# Mutational analysis of a minibinder against a bacterial methyltransferase

A tyrosine in a loop just beyond a helix is the most distinctive residue of the site examined here. The target, a bacterial methyltransferase or possibly one domain of it, also presented nonpolar side chains, acidic residues and two strand arginines to a 68-residue minibinder.

Target sequence: MKKIRPTSGKVKQALFNILYDITGESFLDLFAGTGEIGLTAVKKGASQVIFVEKDRKRAEQIKKKVSKYTQNFKVITADAIKFLKNYKKEAFDIIFADPPYDYKDYEKLIDLALEKLSENGVFILEHRSDRHFGADEERTYGDTTLSFWRKA

Starting binder sequence: QSAEDRAYLKEIRSSLDAELQKQRRLIIRAFNIAGPNKDSVIAPLKNKKGKSKRVEITRQEYEDLLAQ

Predicted starting complex, target first:
């Protein structure tokens, strides 16, 4: 079983510096893991943050951690692709995905995530730097790359 | 002019300021994503009538925006 590797502090700082001010925006953390990215969005003023995590124990840990800061969030115990297919509510301003090391459904994930973006939305995929997915822009931090698709 | 009127006008001004701030933030984000080597981005901006329109924004216009 592959261990969960949280986004590095440097990559997290770079991500939120690029996003700039997310006050009042909706934020989807598709592979929430420890919940650090979505929690950072909460702390930076996102108005609705949804955490998707398929491991029930990790999802409960996210709930405990985030509830100390706000009651305005949701944690969904689900597979990310299944969540995206079933989600019929309002589009997201920011969607972040950091799938596990051996994830195989990148193209499907990307297509579904882009469908759920709001007019000015951005999808961010964290992945190994030896992979490329045709993003609008990439930012490389050693072995880790952030790929950006912007709905303009 | 009553205190109620002042509170109401302040609420309206804050709403207008929030929308202007949102558009400014979207432009900044677009240039942050594009990086220093891109000379322009396309962003949907609201015109005076509130309708969204895709606008090409040059780096000079962006730098002028930041200087305000």
């Amino acid at each position: 079983m592959k261990k969960i590797r949280p986004t590095s502090g440097k990559v997290k700082q770079a991500l939120f510096n690029i996003l700039y001010d997310i006050t009042g925006e909706s934020f989807l953390d598709l592979f929430a893991g420890t919940g650090e990215i979505g929690l950072t969005a909460v702390k930076k003023g996102a108005s609705q943050v949804i955490f998707v995590e398929k491991d029930r124990k990790r999802a409960e840990q996210i709930k405990k951690k985030v509830s100390k800061y706000t009651q305005n969030f949701k944690v969904i115990t689900a597979d990310a692709i299944k969540f995206l297919k079933n989600y019929k509510k309002e589009a997201f301003d920011i969607i972040f995905a950091d799938p596990p090391y051996d994830y195989k459904d990148y193209e499907k994930l990307i297509d579904l995530a882009l469908e759920k973006l709001s007019e000015n939305g951005v999808f961010i995929l964290e992945h190994r730097s030896d992979r490329h997915f045709g993003a609008d822009e990439e930012r490389t931090y050693g072995d880790t790359t952030l790929s950006f698709w912007r709905k303009a | 002019q009553s205190a109620e009127d002042r509170a109401y006008l302040k609420e309206i001004r804050s709403s207008l300021d929030a929308e202007l701030q949102k558009q400014r933030r979207l432009i900044i984000r677009a240039f942050n994503i594009a990086g220093p080597n891109k000379d322009s981005v396309i962003a949907p901006l609201k015109n005076k009538k509130g309708k969204s329109k895709r606008v090409e924004i040059t780096r000079q216009e962006y730098e002028d925006l930041l200087a305000q």

All structures and effects were computed by comparing predicted models of the interface, and none was measured. Each mutation was made in the binder, and each mutant was compared with the working design, the best obtained up to that point.

## A43Q

Ala43, in the binder's first strand, only grazed target Arg150. Glutamine here was predicted to strengthen binding, and the mutant became the working design. Gln43 hydrogen-bonded to target Asn120 and Arg150, and binder Ile33 gained contact with Arg150. The longer polar side chain probably reached partners that alanine could not.

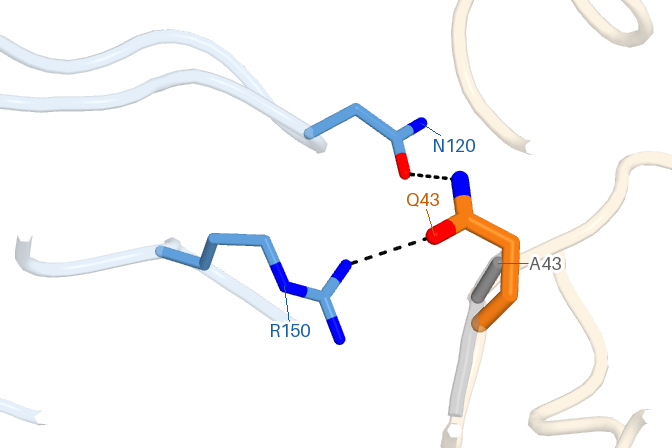
A43Q with target Asn120 and Arg150, showing the old side chain in gray, the new in orange and target residues in blue. Here and below, any dashes link polar atoms that lie close in one sampled model; the text follows the consensus of the predictions, so the two can differ.

## R29E

Arg29, in the second helix, lay against target Leu19, hydrogen-bonded to the backbone of Leu19 and Asp21, and formed a salt bridge with target Glu25. With glutamate, predicted binding was much weaker, and the mutant was discarded. No reliable placement emerged, plausibly because an acid faced Glu25 and could not donate those hydrogen bonds.

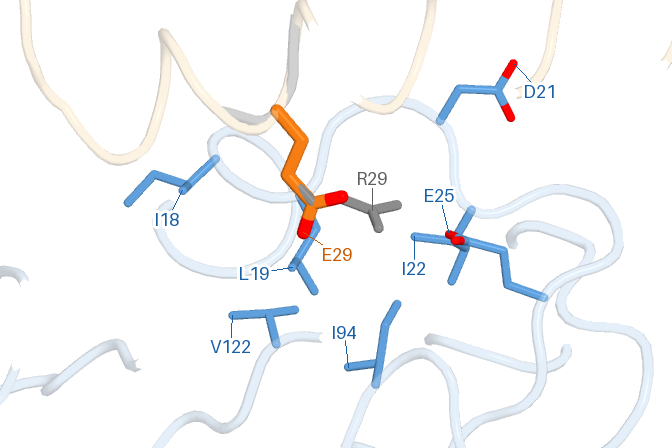
R29E overlaid on the earlier design's pose, with target residues including Leu19, Asp21 and Glu25.

## I28R + I33F

Ile28 rested on target Tyr20, while Ile33 sat among target Ile18, Glu137, Phe148 and Arg150, its backbone bonded to Arg139. The pair was predicted to impair binding severely and was dropped. Arg28 still met Tyr20, and Phe33 exchanged Glu137 for target Leu19 and Val122. These contacts did not explain the loss or show which mutation caused it.

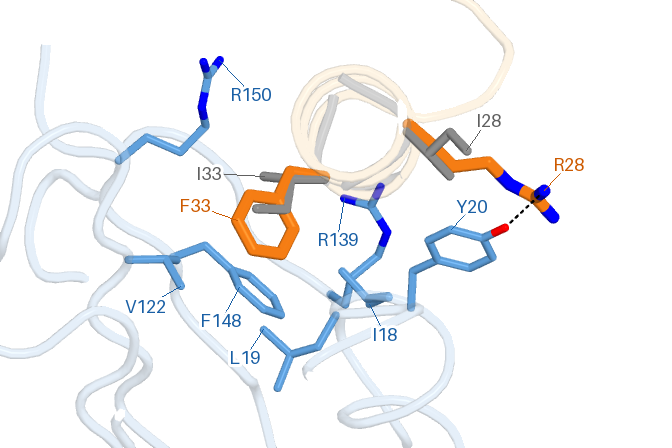
I28R + I33F with target residues including Ile18, Tyr20 and Phe148.

## A30E

Ala30, in the second helix, packed against target Arg150. Glutamate was predicted to weaken binding, so alanine stayed. Glu30 formed a salt bridge with Arg150, but binder Ile33, Ile42 and Gln43 all lost contact with that arginine. The new charge pair apparently cost more than it supplied.

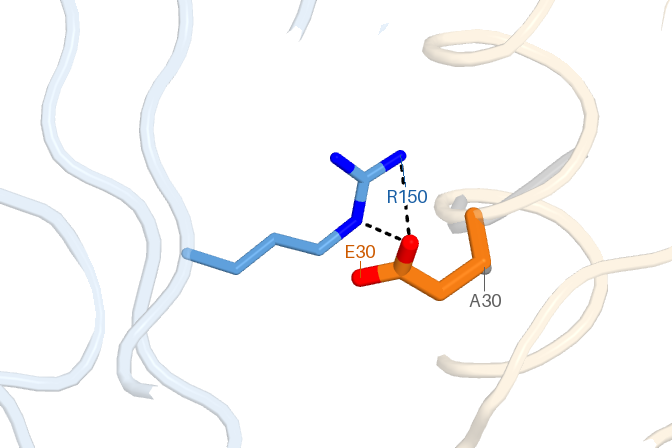
A30E with target Arg150.

## L26I + I33E

Leu26 touched target Asn120, and Ile33 occupied the patch around target Ile18 and Phe148. Predicted binding fell sharply with isoleucine and glutamate, and neither was kept. The complex could not be modelled with confidence. A carboxylate near nonpolar residues and target Glu137 was a plausible cause, although L26I may have contributed.

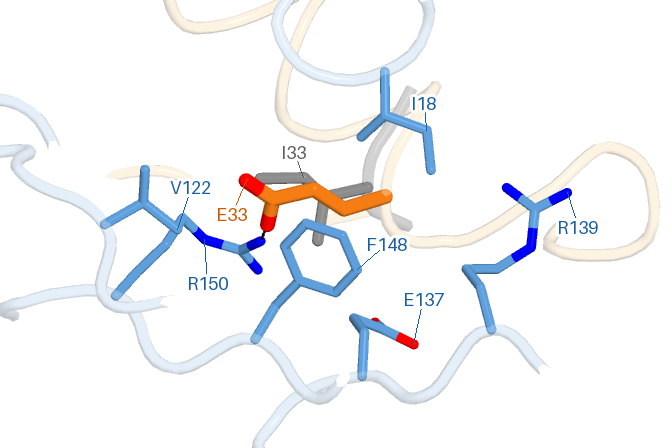
I33E with target residues including Ile18, Glu137 and Phe148.

## R29Y

Tyrosine replaced Arg29, the partner of target Leu19, Asp21 and Glu25. It was predicted to be very harmful and was rejected. The binder's position became uncertain, probably because a rigid, neutral ring could reproduce neither arginine's charge nor its hydrogen bonding.

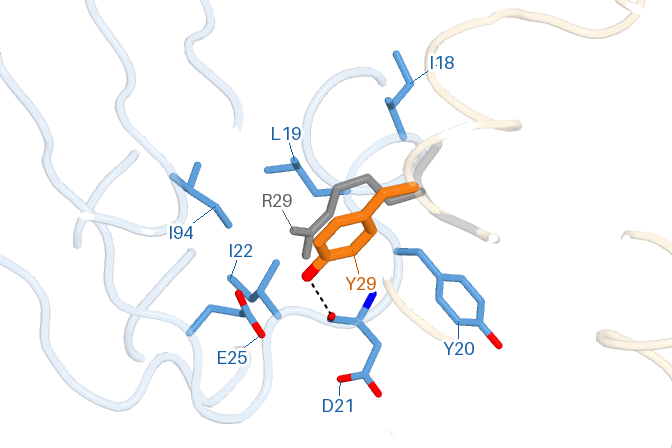
R29Y with target residues including Leu19, Asp21 and Glu25.

## I33L

Ile33, which contacted target Ile18, Glu137, Phe148 and Arg150, was exchanged for its isomer leucine. Predicted binding was weaker, and isoleucine remained. Leu33 no longer touched Glu137, and binder Lys38 lost its salt bridge to that residue. Since size and polarity were conserved, the branching of the side chain seemed to matter.

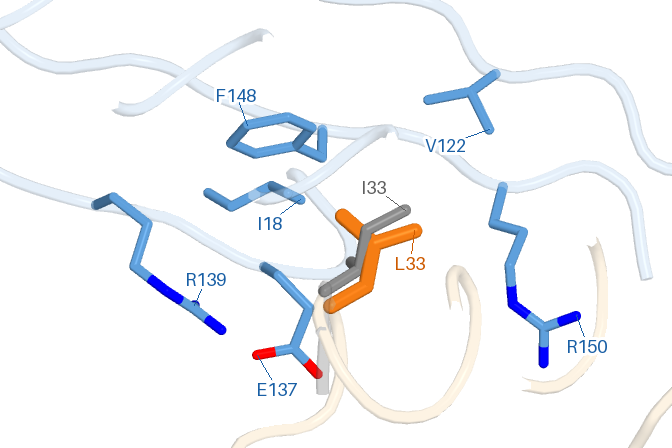
I33L with target residues including Ile18, Glu137 and Phe148.

## I28A

Ile28, the second-helix residue lying on target Tyr20, was shortened to alanine. This was predicted to impair binding and was not adopted. Ala28 still reached the tyrosine, but a methyl group presumably covered less of the ring.

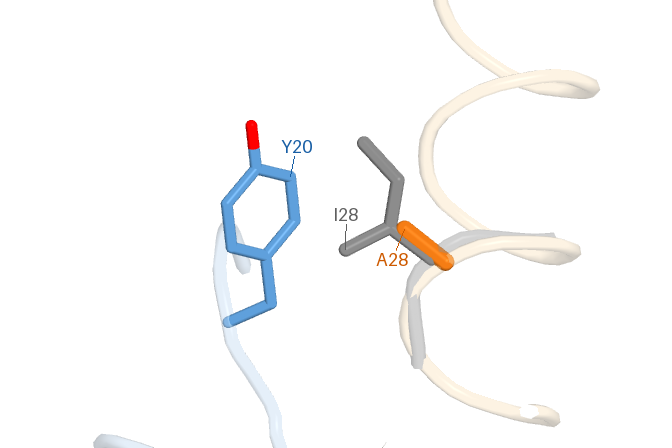
I28A with target Tyr20.

## I33R

Arginine was placed at position 33, where isoleucine had met the patch around target Ile18 and Phe148. The mutant was set aside because predicted binding was far weaker. The binder shifted, and Arg33 instead engaged target Leu19 and Glu25. Binder Arg54 gained a salt bridge to target Glu119, but binder Arg25 and Leu26 lost packing contacts. The patch apparently could not accommodate a long, charged side chain.

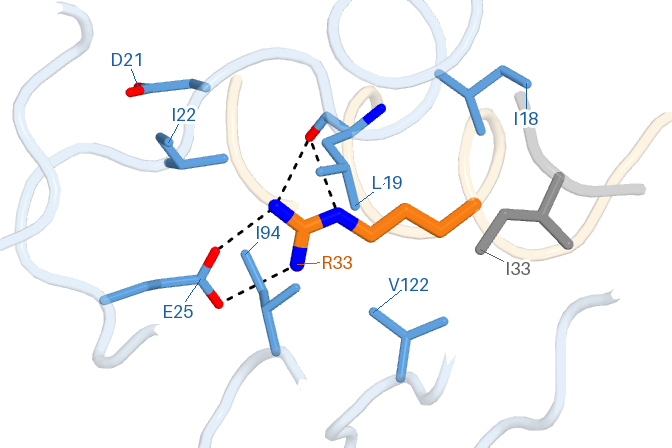
I33R with target residues including Ile18, Leu19 and Glu25.

## I28V

Valine shortened Ile28, the contact with target Tyr20, by one carbon. The mutation was predicted to be harmless but offered no clear gain, so the working design stood. Val28 stayed on the ring, suggesting that a branched nonpolar group gave enough coverage where alanine had not.

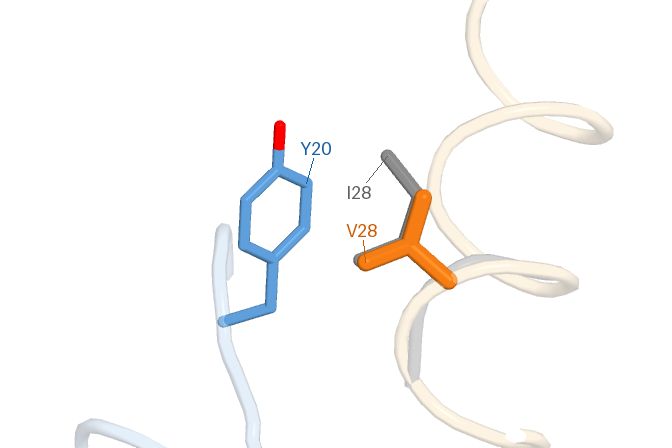
I28V with target Tyr20.

## R29M

Methionine replaced Arg29, which had engaged target Leu19, Asp21 and Glu25. It was predicted to weaken binding, and arginine was retained. Met29 kept the packing on Leu19 but none of the polar bonds. Its flexible chain probably mimicked arginine's stem, which would explain a smaller loss than with glutamate or tyrosine.

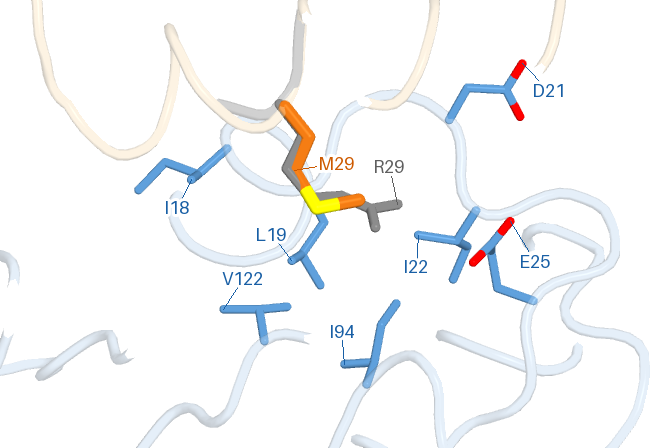
R29M with target residues including Leu19, Asp21 and Glu25.

## A34K + K46P

Ala34, in the second helix, brushed target Glu137 and Arg139, and Lys46, in the first strand, brushed target Glu119. Together the mutations were predicted to be strongly harmful and were abandoned. Lys34 took over the salt bridge to Glu137 from binder Lys38, while Pro46 made no lasting contact. Competition between the lysines or distortion of the strand by proline could have been responsible.

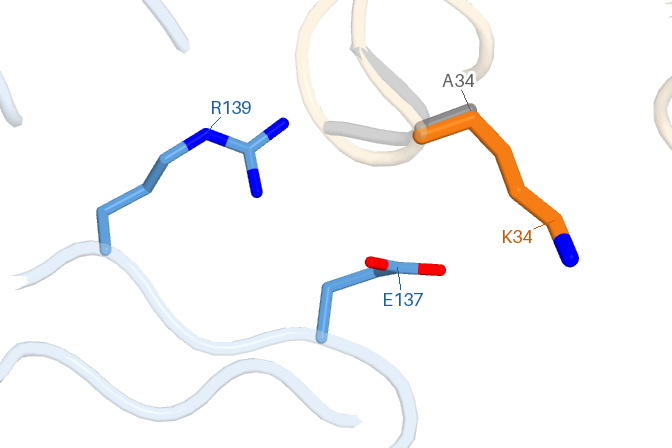
A34K with target Glu137 and Arg139.

## K22R

Binder Lys22, in the second helix, had no consistent contact with the target. Arginine left predicted binding essentially unchanged and was not carried forward. It too found no stable partner, as might be expected of a conservative exchange outside the interface.

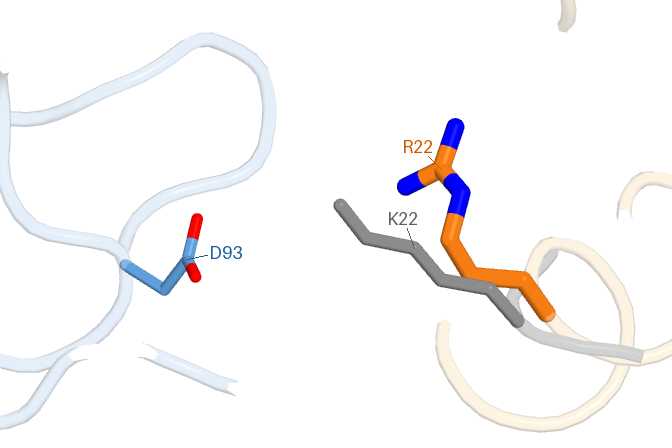
K22R with target Asp93.

## I33W

Tryptophan was substituted for Ile33, beside target Ile18, Glu137, Phe148 and Arg150. It was predicted to weaken binding greatly and was discarded. No dependable arrangement was found, and the indole was probably too large for a space that suited isoleucine.

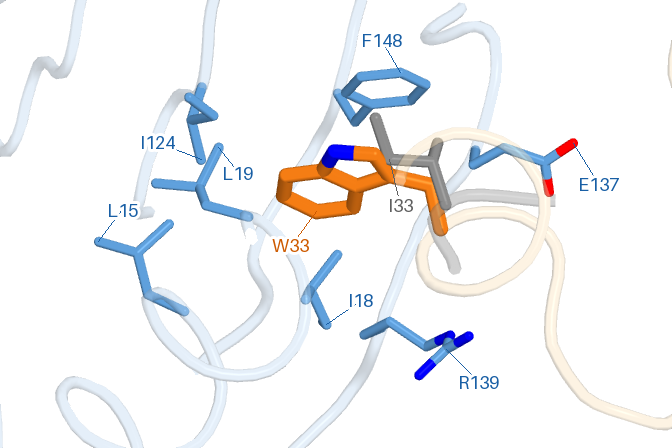
I33W with target residues including Leu15, Ile18, Ile124 and Phe148.

## P44V

Pro44, in the first strand, lay against target Asn120 and Ala152. Valine was predicted to improve binding, and this mutant became the working design. Val44 packed against target Glu119 and Ala152, and its backbone hydrogen-bonded to Asn120. Binder Leu26 lost contact with Asn120, and binder Asn32 lost a bond to target Asn17. Valine favors strands and has the backbone NH that proline lacks, which likely outweighed these losses.

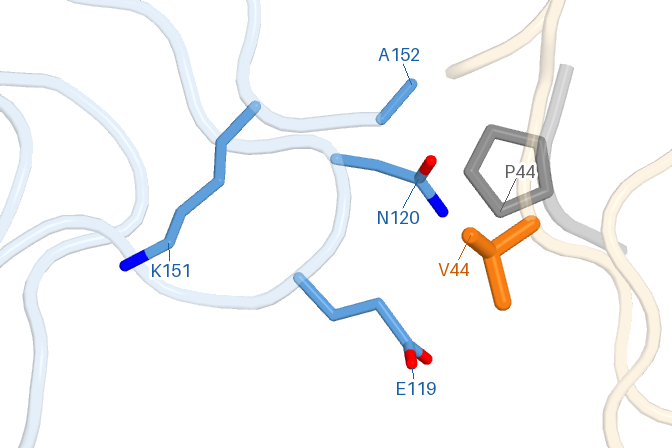
P44V with target Glu119, Asn120, Lys151 and Ala152.

## A34N + Q43E

Ala34 made only glancing contact with target Glu137 and Arg139, whereas Gln43 touched target Asn120 and hydrogen-bonded to Arg150. Predicted binding was much weaker for the double mutant, which was rejected. Asn34 remained marginal. Glu43 formed a salt bridge with Arg150 but left Asn120, and binder Arg54 lost a hydrogen bond to the backbone of target Ala152. The result echoed A30E, although it could not be assigned to the acid alone.

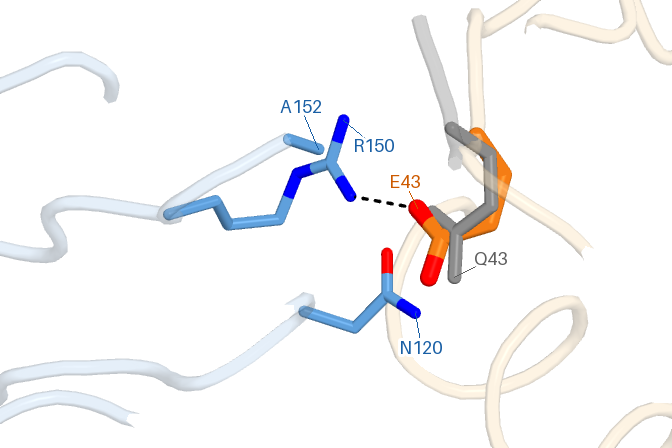
Q43E with target Asn120, Arg150 and Ala152.

## R29M

Methionine was tested again, now with Val44 present and Arg29 still engaging target Leu19, Asp21 and Glu25. It was again predicted to impair binding and was not kept. Met29 retained only the Leu19 contact, and binder Arg25 lost its salt bridge to Asp21. The repeat supported a need for arginine's charged tip.

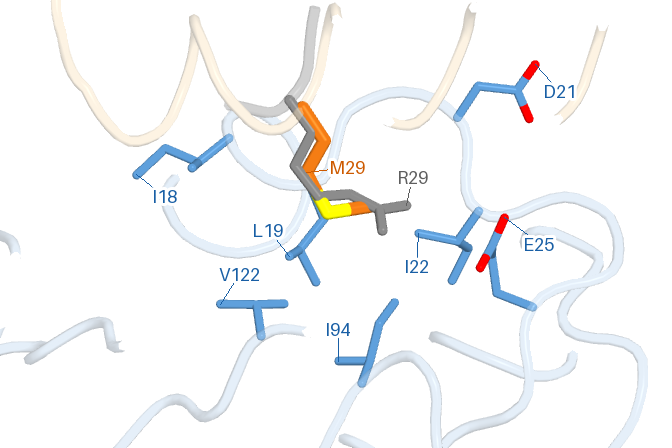
R29M with target residues including Leu19, Asp21 and Glu25.

## R13F + N32L

Arg13, in the first helix, had no regular target partner. Asn32, in the second, touched target Ile18, hydrogen-bonded to its backbone, and bonded through its own backbone to target Arg139. Predicted binding was stronger with both mutations, and they entered the working design. Leu32 gave up the bond to Ile18 but packed against both Ile18 and Tyr20, keeping the Arg139 bond. Phe13 remained outside the interface. Added nonpolar packing was a plausible explanation, but neither mutation was tested alone.

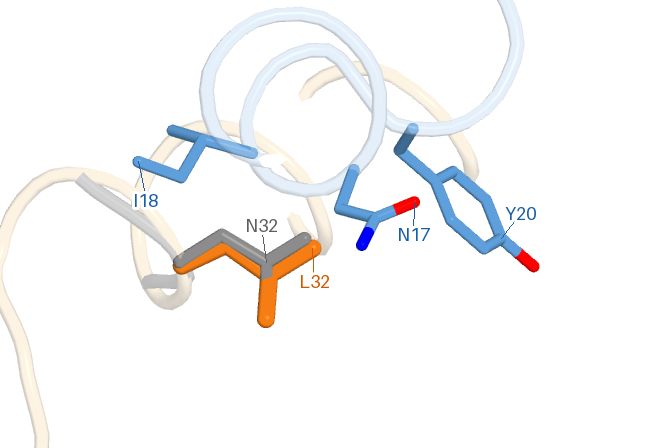
N32L with target Asn17, Ile18 and Tyr20.

## Q43V

Gln43, hydrogen-bonded to target Arg150, was replaced by valine. The change was predicted to be very harmful, so glutamine stayed. The binder could no longer be placed reliably. Valine's side chain cannot hydrogen-bond, but neither could the original alanine's, so its branched shape may also have fitted poorly.

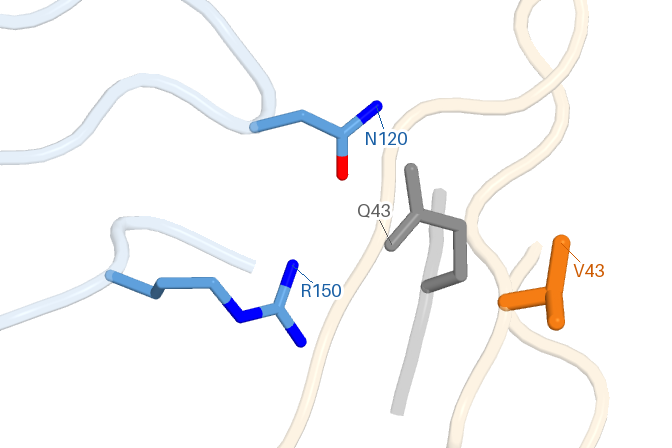
Q43V overlaid on the earlier design's pose, with target Asn120 and Arg150.

## The resulting design and the preferences of the site

The best design combined R13F + N32L + A43Q + P44V. Its interface was modelled with confidence, and its predicted binding was far stronger than that of the starting design.

Final binder sequence: QSAEDRAYLKEIFSSLDAELQKQRRLIIRAFLIAGPNKDSVIQVLKNKKGKSKRVEITRQEYEDLLAQ

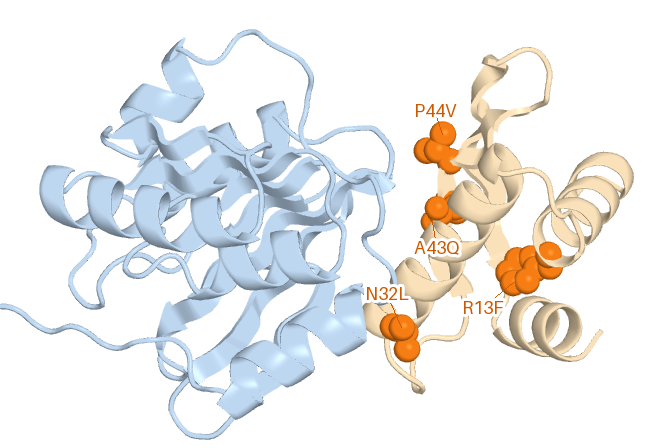
The final complex, with the target in pale blue, the binder in pale orange and side chains that differ from the start as orange spheres.

On the binder's second helix, the predictions favored arginine at position 29, facing target Glu25 and the backbone of Leu19 and Asp21, and isoleucine at 33, in the patch formed by target Ile18, Val122 and Phe148. Target Tyr20 was best covered by isoleucine or valine at 28. Leucine at 32 also reached it, though its benefit was seen only alongside Phe13. Binder Arg25 and Lys38 supplied salt bridges to target Asp21 and Glu137.

Around target Arg150 and Asn120, the predictions favored alanine at 30, glutamine at 43 and valine at 44, with the backbone of binder Ile42 bonded to the arginine. They argued against replacing Arg29, reshaping, enlarging or charging Ile33, shrinking position 28 to alanine, or placing valine at 43. They also discouraged adding an acid merely to pair with Arg150, since both mutants that formed such a salt bridge lost other contacts and had weaker predicted binding.